The target is a lipocalin family protein from Flavobacteriaceae: MRKTFTYFFALFFLFISCSTDSETPEENPEDTVSLIGTWYFILYLDDEGEEPATECDGKDYLTFKEDGSFDYGYHYIVGQECENTGGNQTGAWSYITDKVIELDYGNNDTYEVPFSIEDNVLTLTLDEGEGEYQEKYEKEE

The starting design is a 65-residue minibinder: MIEEIVEKFLEGKMTTKEVLKELKPEEYDEFEEYFQEAIRRGYKALVSFPQGMSLRYQMKKKKRQ

This is the structural model for those sequences.
Amino acid sequence: MRKTFTYFFALFFLFISCSTDSETPEENPEDTVSLIGTWYFILYLDDEGEEPATECDGKDYLTFKEDGSFDYGYHYIVGQECENTGGNQTGAWSYITDKVIELDYGNNDTYEVPFSIEDNVLTLTLDEGEGEYQEKYEKEE
Amino acid sequence: MIEEIVEKFLEGKMTTKEVLKELKPEEYDEFEEYFQEAIRRGYKALVSFPQGMSLRYQMKKKKRQ
Repeated sequence: MRKTFTYFFALFFLFISCSTDSETPEENPEDTVSLIGTWYFILYLDDEGEEPATECDGKDYLTFKEDGSFDYGYHYIVGQECENTGGNQTGAWSYITDKVIELDYGNNDTYEVPFSIEDNVLTLTLDEGEGEYQEKYEKEE
Repeated sequence: MIEEIVEKFLEGKMTTKEVLKELKPEEYDEFEEYFQEAIRRGYKALVSFPQGMSLRYQMKKKKRQ
């Protein structure tokens, strides 16, 4: 007479919150040149080869800023003069991934642009409807 | 014509692809002349940077280097 069983409570801590290490090691991201700064156009590249910048269009630039804005401009020969024809405009940029940026030119034109930096050369991959090509820029300093 | 295509491109109403579809290769030089003259007269460009760079690239490529 008399039952023999009692409660057993076992508390298990099964879940510890997982912090993902979202370190995305590109090969040497801290050894590479930062996107922040000013870049001057040096060439187009496609599957048929390179088309180097002229003296005039080599003044085309992109300036990426830490606040998520970027400045840009491009140049054309007009008469005998090199003129800043798209001159000194400002857009917005952000990372989509460590290999893709978003460029927003403020005209309802937002671009997802694959990019890479090797040494002081920025490469952008673009396609405006005539096939994929690349633009390469060299950093100012 | 060509002048109208230039104006639409500068206003951001035509893409590079659309411009190249509307032009014959023999019309590229005339397009460039109207484009340069519009810029010289202070025409405000609303075309995005990628569109302007792409059109410049395609016209250089077709002129062959």

The site lies mostly on the target's strands, where tyrosines such as Y44, Y74, Y105 and Y133 mingle with acidic residues, and extends to the acidic loop from D127 to E132. The binder meets it mainly through its fourth helix, with help from the second and third. All structures and shifts in binding described here come from computation, and none has been checked by experiment. Each variant changes the binder and is compared with the reference, the best design up to that point.

What happens with F49->L, in the binder's fourth helix, where the phenylalanine rests against target L62, Y72, Y74 and Y105? The change is predicted to be tolerated, with no clear gain, so the starting design remains the reference. Leucine reaches the same residues, and its backbone hydrogen-bonds to target Y74. This hydrophobic patch apparently does not require an aromatic ring.

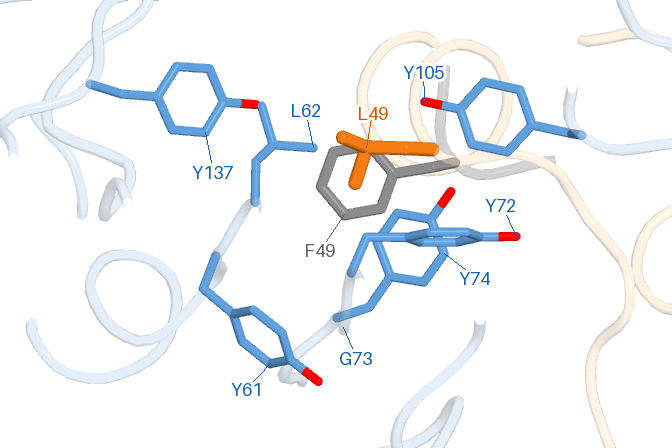
F49->L near target L62, Y72, Y74 and Y105, with the old side chain gray, the new one orange and target residues blue, as in all the close-ups. These views use one predicted model apiece and draw its polar contacts as dashes; the text follows the consensus of the predictions, so the two can differ.

What if the same ring is cut back to a methyl group by F49->A? Predicted affinity is again about level, and the reference stands. The binder shifts, and alanine still touches target Y72, Y74 and Y105, though not L62. The adjusted pose may compensate for the missing bulk.

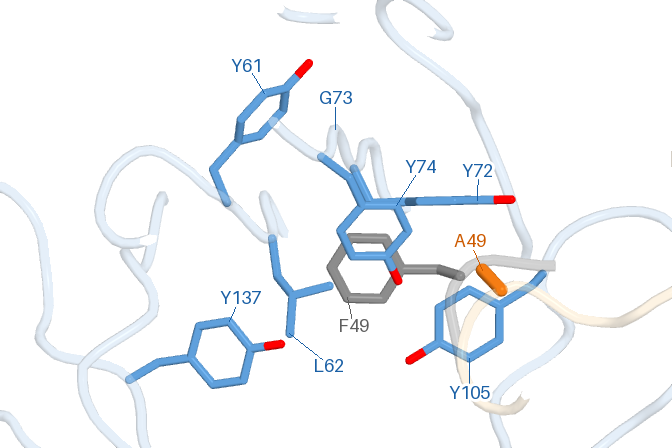
F49->A with target L62, Y72, Y74 and Y105.

Binder Y57, further along the helix, lies against target Y44, D46 and Y133 and hydrogen-bonds to D46. How does Y57->F fare? It is predicted to be tolerated, but is not adopted. Without its hydroxyl, the ring leaves D46 and Y133 and sits among target F41, Y44, E51 and D57. These contacts plausibly offset the lost hydrogen bond.

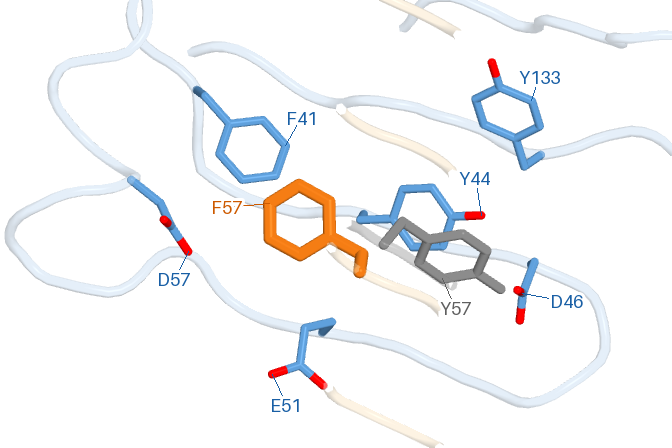
Y57->F with target F41, Y44, D46, E51, D57 and Y133.

In the binder's second helix, L20 touches target E130. What is the effect of L20->Y? Predicted affinity is lower, and leucine stays. The variant cannot be placed reliably on the target, so contacts offer no explanation. The larger ring may fit poorly against the loop or within the binder itself.

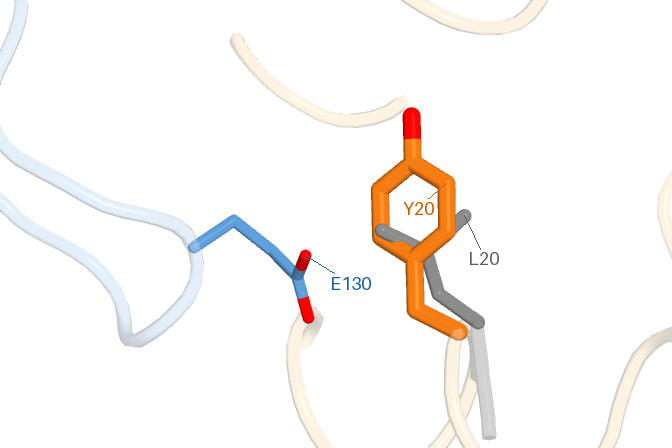
L20->Y near target E130, with the variant laid onto the earlier design's pose.

Near the start of the fourth helix, binder P50 sits against target Y105 and Y111. What does P50->E do? It is predicted to be advantageous, and this variant becomes the reference. Glutamate touches the same tyrosines, while binder F49 now also reaches target D60 and Y137. Binder Q36 loses its hydrogen bond to the backbone of target I77, and binder K61 its salt bridge to target D46. The contacts do not clearly explain the gain, though replacing the rigid proline may let the helix settle better.

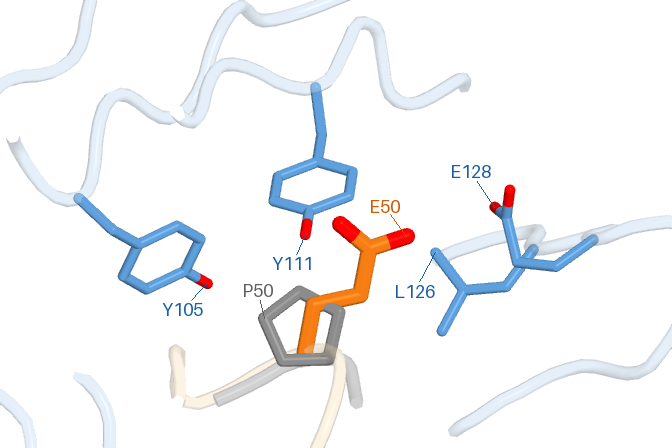
P50->E with target Y105, Y111, L126 and E128.

Binder S48, in the loop just before that helix, touches target Y105 and hydrogen-bonds to Y111. What follows from S48->L? The change is predicted to be damaging and is dropped. No dependable binding position emerges, so the cause is uncertain, but leucine is bulkier than serine and has no hydroxyl to offer Y111.

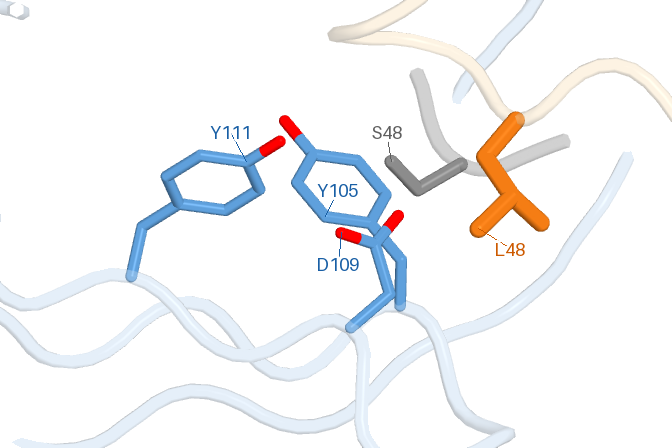
S48->L with target Y105, D109 and Y111.

Binder R56, midway along the fourth helix, forms salt bridges with target D57 and D60, hydrogen-bonds to Y44 and the backbone of H75, and leans on Y74. How does R56->L compare? Predicted affinity is lower, so arginine stays. Leucine makes no lasting contact with the target, and the binder shifts. A short, uncharged side chain probably cannot serve this acidic cluster.

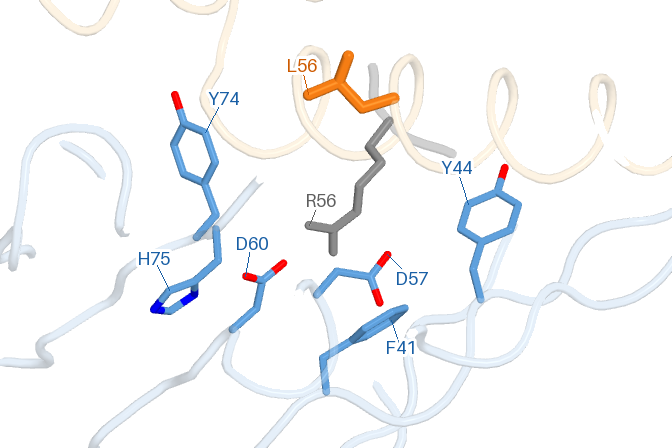
R56->L with target Y44, D57, D60, Y74 and H75.

And what of R56->H, which puts a polar ring in the same network? This too is predicted to be damaging and is set aside. Histidine hydrogen-bonds to target D57 and touches Y76, but the salt bridges are gone and the pose moves. Both replacements suggest that arginine's reach and positive charge matter here.

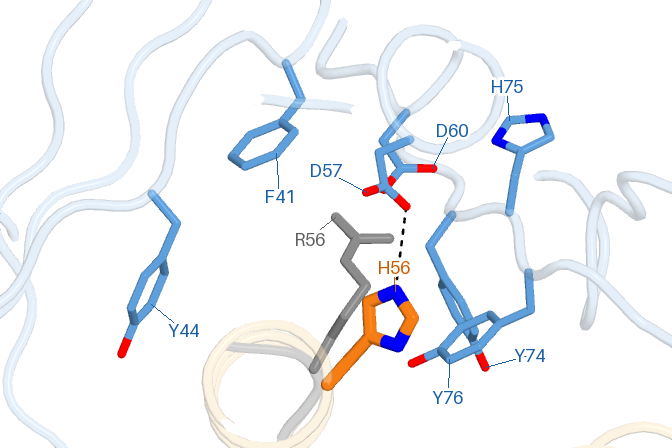
R56->H with target Y44, D57, D60, H75 and Y76.

One turn earlier, binder M53 nestles among target F41, Y44, D60, Y74 and E135, its backbone hydrogen-bonded to Y44. What comes of M53->R? The variant has lower predicted affinity, and methionine is kept. Arginine forms salt bridges with D60 and E135, but loses Y44 and Y74 as the binder shifts. The new charge pairs apparently fail to make up for methionine's nonpolar fit among the rings.

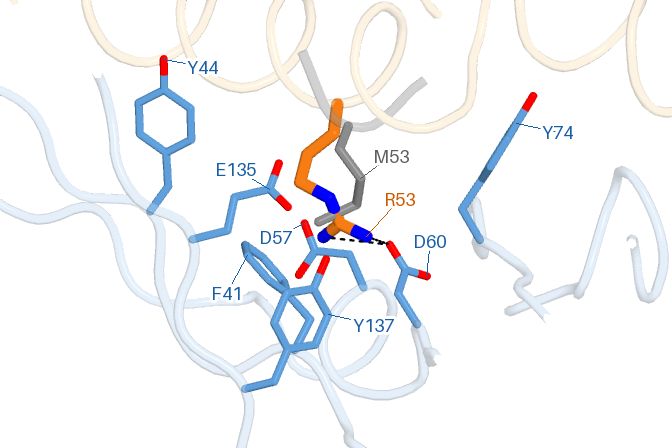
M53->R with target F41, Y44, D60, Y74 and E135.

On the third helix, binder Q36 now touches target Y76 and V78 and hydrogen-bonds to the backbone of G79. What is the result of Q36->L? It is predicted to be damaging, so the reference is unchanged. Leucine keeps only Y76, and binder I39 also loses touch with V78. The glutamine amide likely helps hold this helix against the edge of the site.

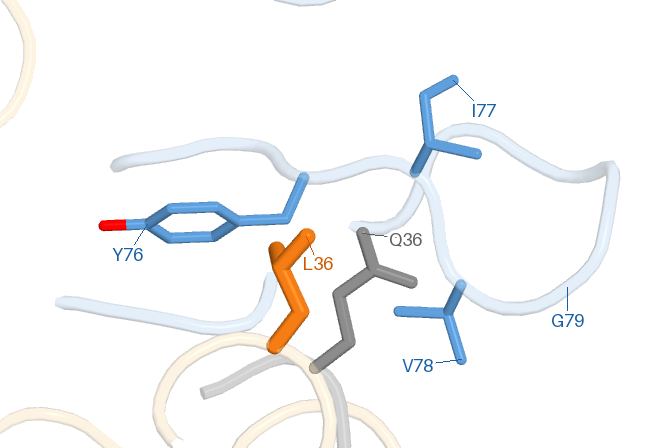
Q36->L with target Y76, I77, V78 and G79.

In the current reference, binder F49 is surrounded by target D60, L62, Y72, G73, Y74, Y105 and Y137. How does F49->W turn out? Predicted affinity is lower, and phenylalanine remains. Tryptophan lies instead against target Y105, Y111 and L126 and hydrogen-bonds to E135. Since leucine and alanine were tolerated in the starting design, the likely problem is a ring system too large for the original pocket.

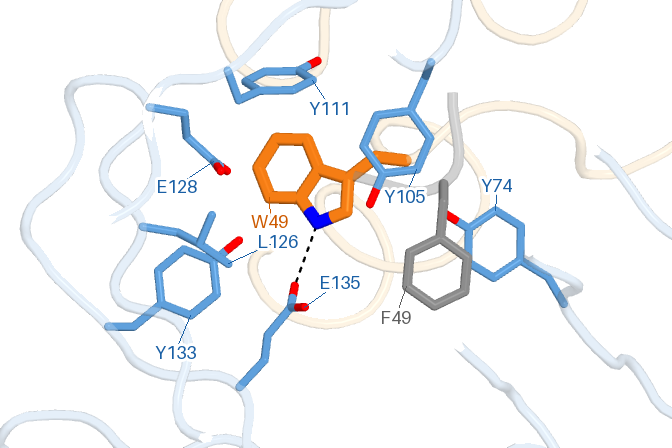
F49->W with target Y74, Y105, Y111, L126 and E135.

What about M53->D, at the binder methionine that lies between the target's aromatic rings and its D60 and E135? The change is predicted to be severely damaging and is discarded. The model gives no trustworthy arrangement of the complex. Aspartate would presumably give up the nonpolar contacts and also repel the nearby carboxylates, which could explain why it does worse than arginine.

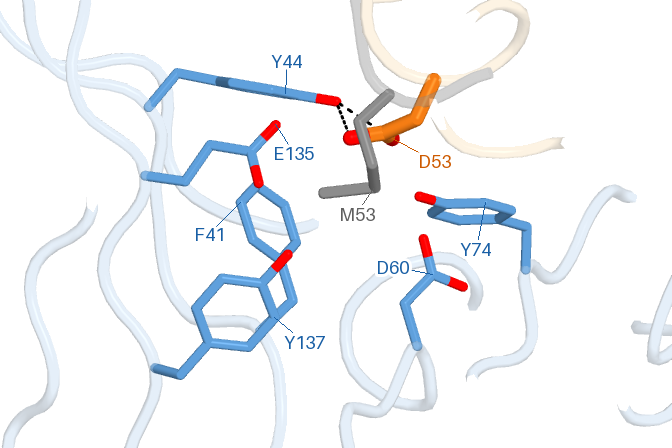
M53->D with target F41, Y44, D60, Y74 and E135.

Later in the fourth helix, binder Q58 touches only E130 in the target's acidic loop. What does Q58->Y bring? Predicted affinity is higher, and the change joins P50->E in a new reference. Tyrosine lies against target E128, E130 and Y133 and hydrogen-bonds to the backbone of E128 and G131. A broad ring with a polar tip seems well suited to this loop, providing both surface contact and a hydrogen-bonding group.

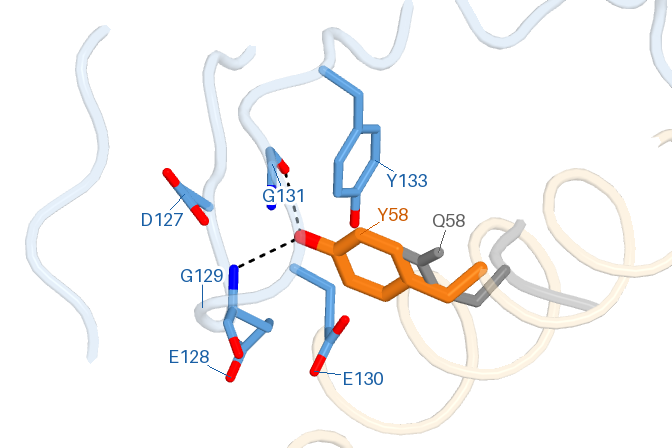
Q58->Y with target E128, E130, G131 and Y133.

Binder G52, within the same helix, has no side chain, and its backbone hydrogen-bonds to target Y74. What is the outcome of G52->L? It is predicted to be strongly advantageous, and the reference takes on this change as well. Leucine rests against Y74. Elsewhere, the backbone of binder A45 gains a hydrogen bond to target Q89, and binder Y58 adds bonds to target D127 and the backbone of E130. Leucine probably covers available aromatic surface, and it may also steady the helix, which glycine tends to destabilize.

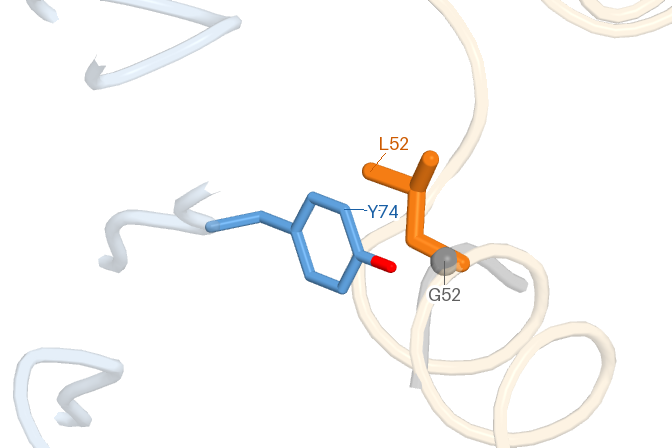
G52->L beside target Y74.

Binder Y58 now hydrogen-bonds to target D127 and the backbone of E128, E130 and G131, and lies along the loop and Y133. What happens with Y58->R? Predicted affinity is much lower, so tyrosine is retained. Arginine keeps the backbone bonds to E130 and G131, but loses D127, E128 and Y133 and forms no salt bridge despite the surrounding acids. As the comparison with glutamine also suggests, the shape of tyrosine seems to count for more here than a flexible polar chain.

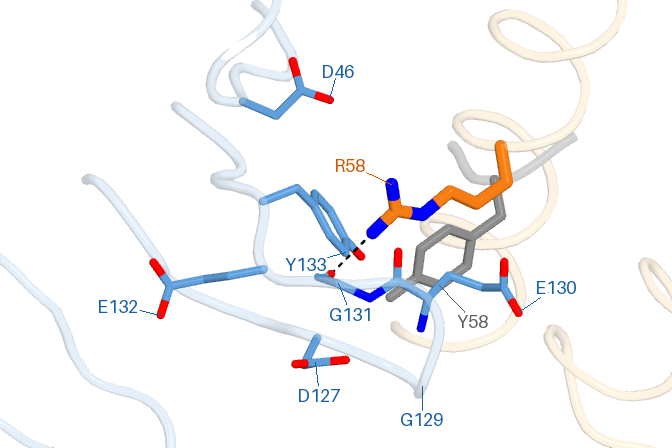
Y58->R with target D127, E130, G131 and Y133.

With Y58 and L52 in place, binder S48 touches target Y105 and Y111 and still hydrogen-bonds to Y111. How does S48->L fare in this setting? It is predicted to be severely damaging, and serine stays. Leucine touches target Y105 and D109 but loses Y111, and the hydrogen bonds from binder Q36 and A45 to target G79 and Q89 disappear. Together with the earlier result, this suggests that the loop needs a small hydrogen-bonding residue here.

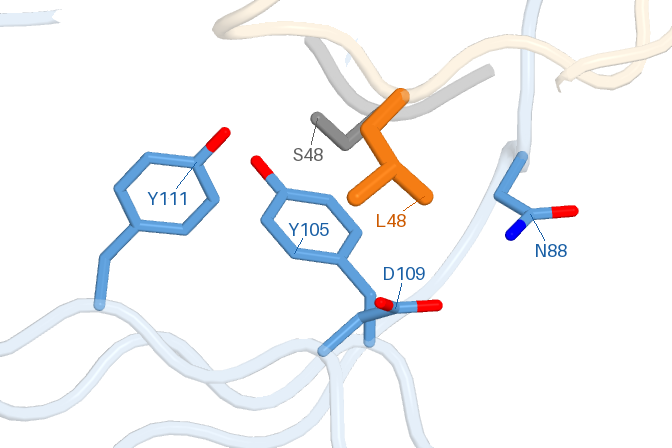
S48->L with target N88, Y105, D109 and Y111.

The best design overall carries P50->E/G52->L/Q58->Y. Its predicted affinity is much higher than that of the starting design, and its interface is modelled with confidence.

Its sequence is: MIEEIVEKFLEGKMTTKEVLKELKPEEYDEFEEYFQEAIRRGYKALVSFEQLMSLRYYMKKKKRQ

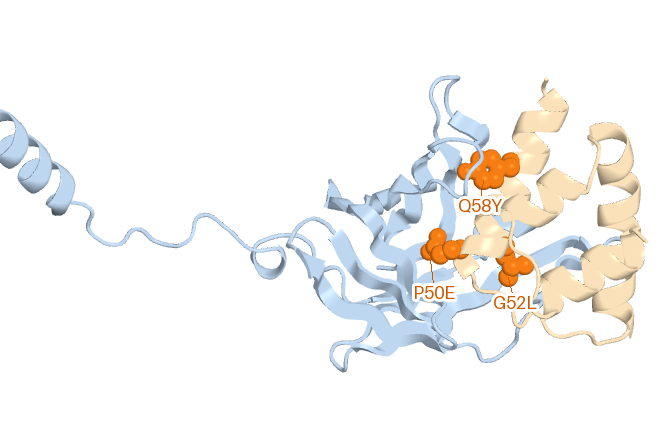
The final complex, with the target pale blue, the binder pale orange and the side chains that differ from the start shown as orange spheres.

The predictions favor a binder whose fourth helix covers the target's aromatic surface while making specific polar contacts around it. That means leucine at binder position 52 against target Y74, methionine at 53 among target F41, Y44 and Y74, arginine at 56 for target D57 and D60, and tyrosine at 58 along the D127 to G131 loop. Serine at binder position 48 and glutamine at 36 supply hydrogen bonds to target Y111 and the G79 backbone. Glutamate is preferred to proline at 50, for unclear reasons. There is more freedom at 49, which accepts phenylalanine, leucine or alanine, and at 57, which accepts tyrosine or phenylalanine.

The predictions argue against extra bulk at binder positions 20, 48 and 49, leucine at 36, loss of the arginine at 56, and either charge at 53. Although the target is acidic, added arginines at 53 and 58 both lower predicted affinity, so positive charge alone appears to be no substitute for a side chain that fits.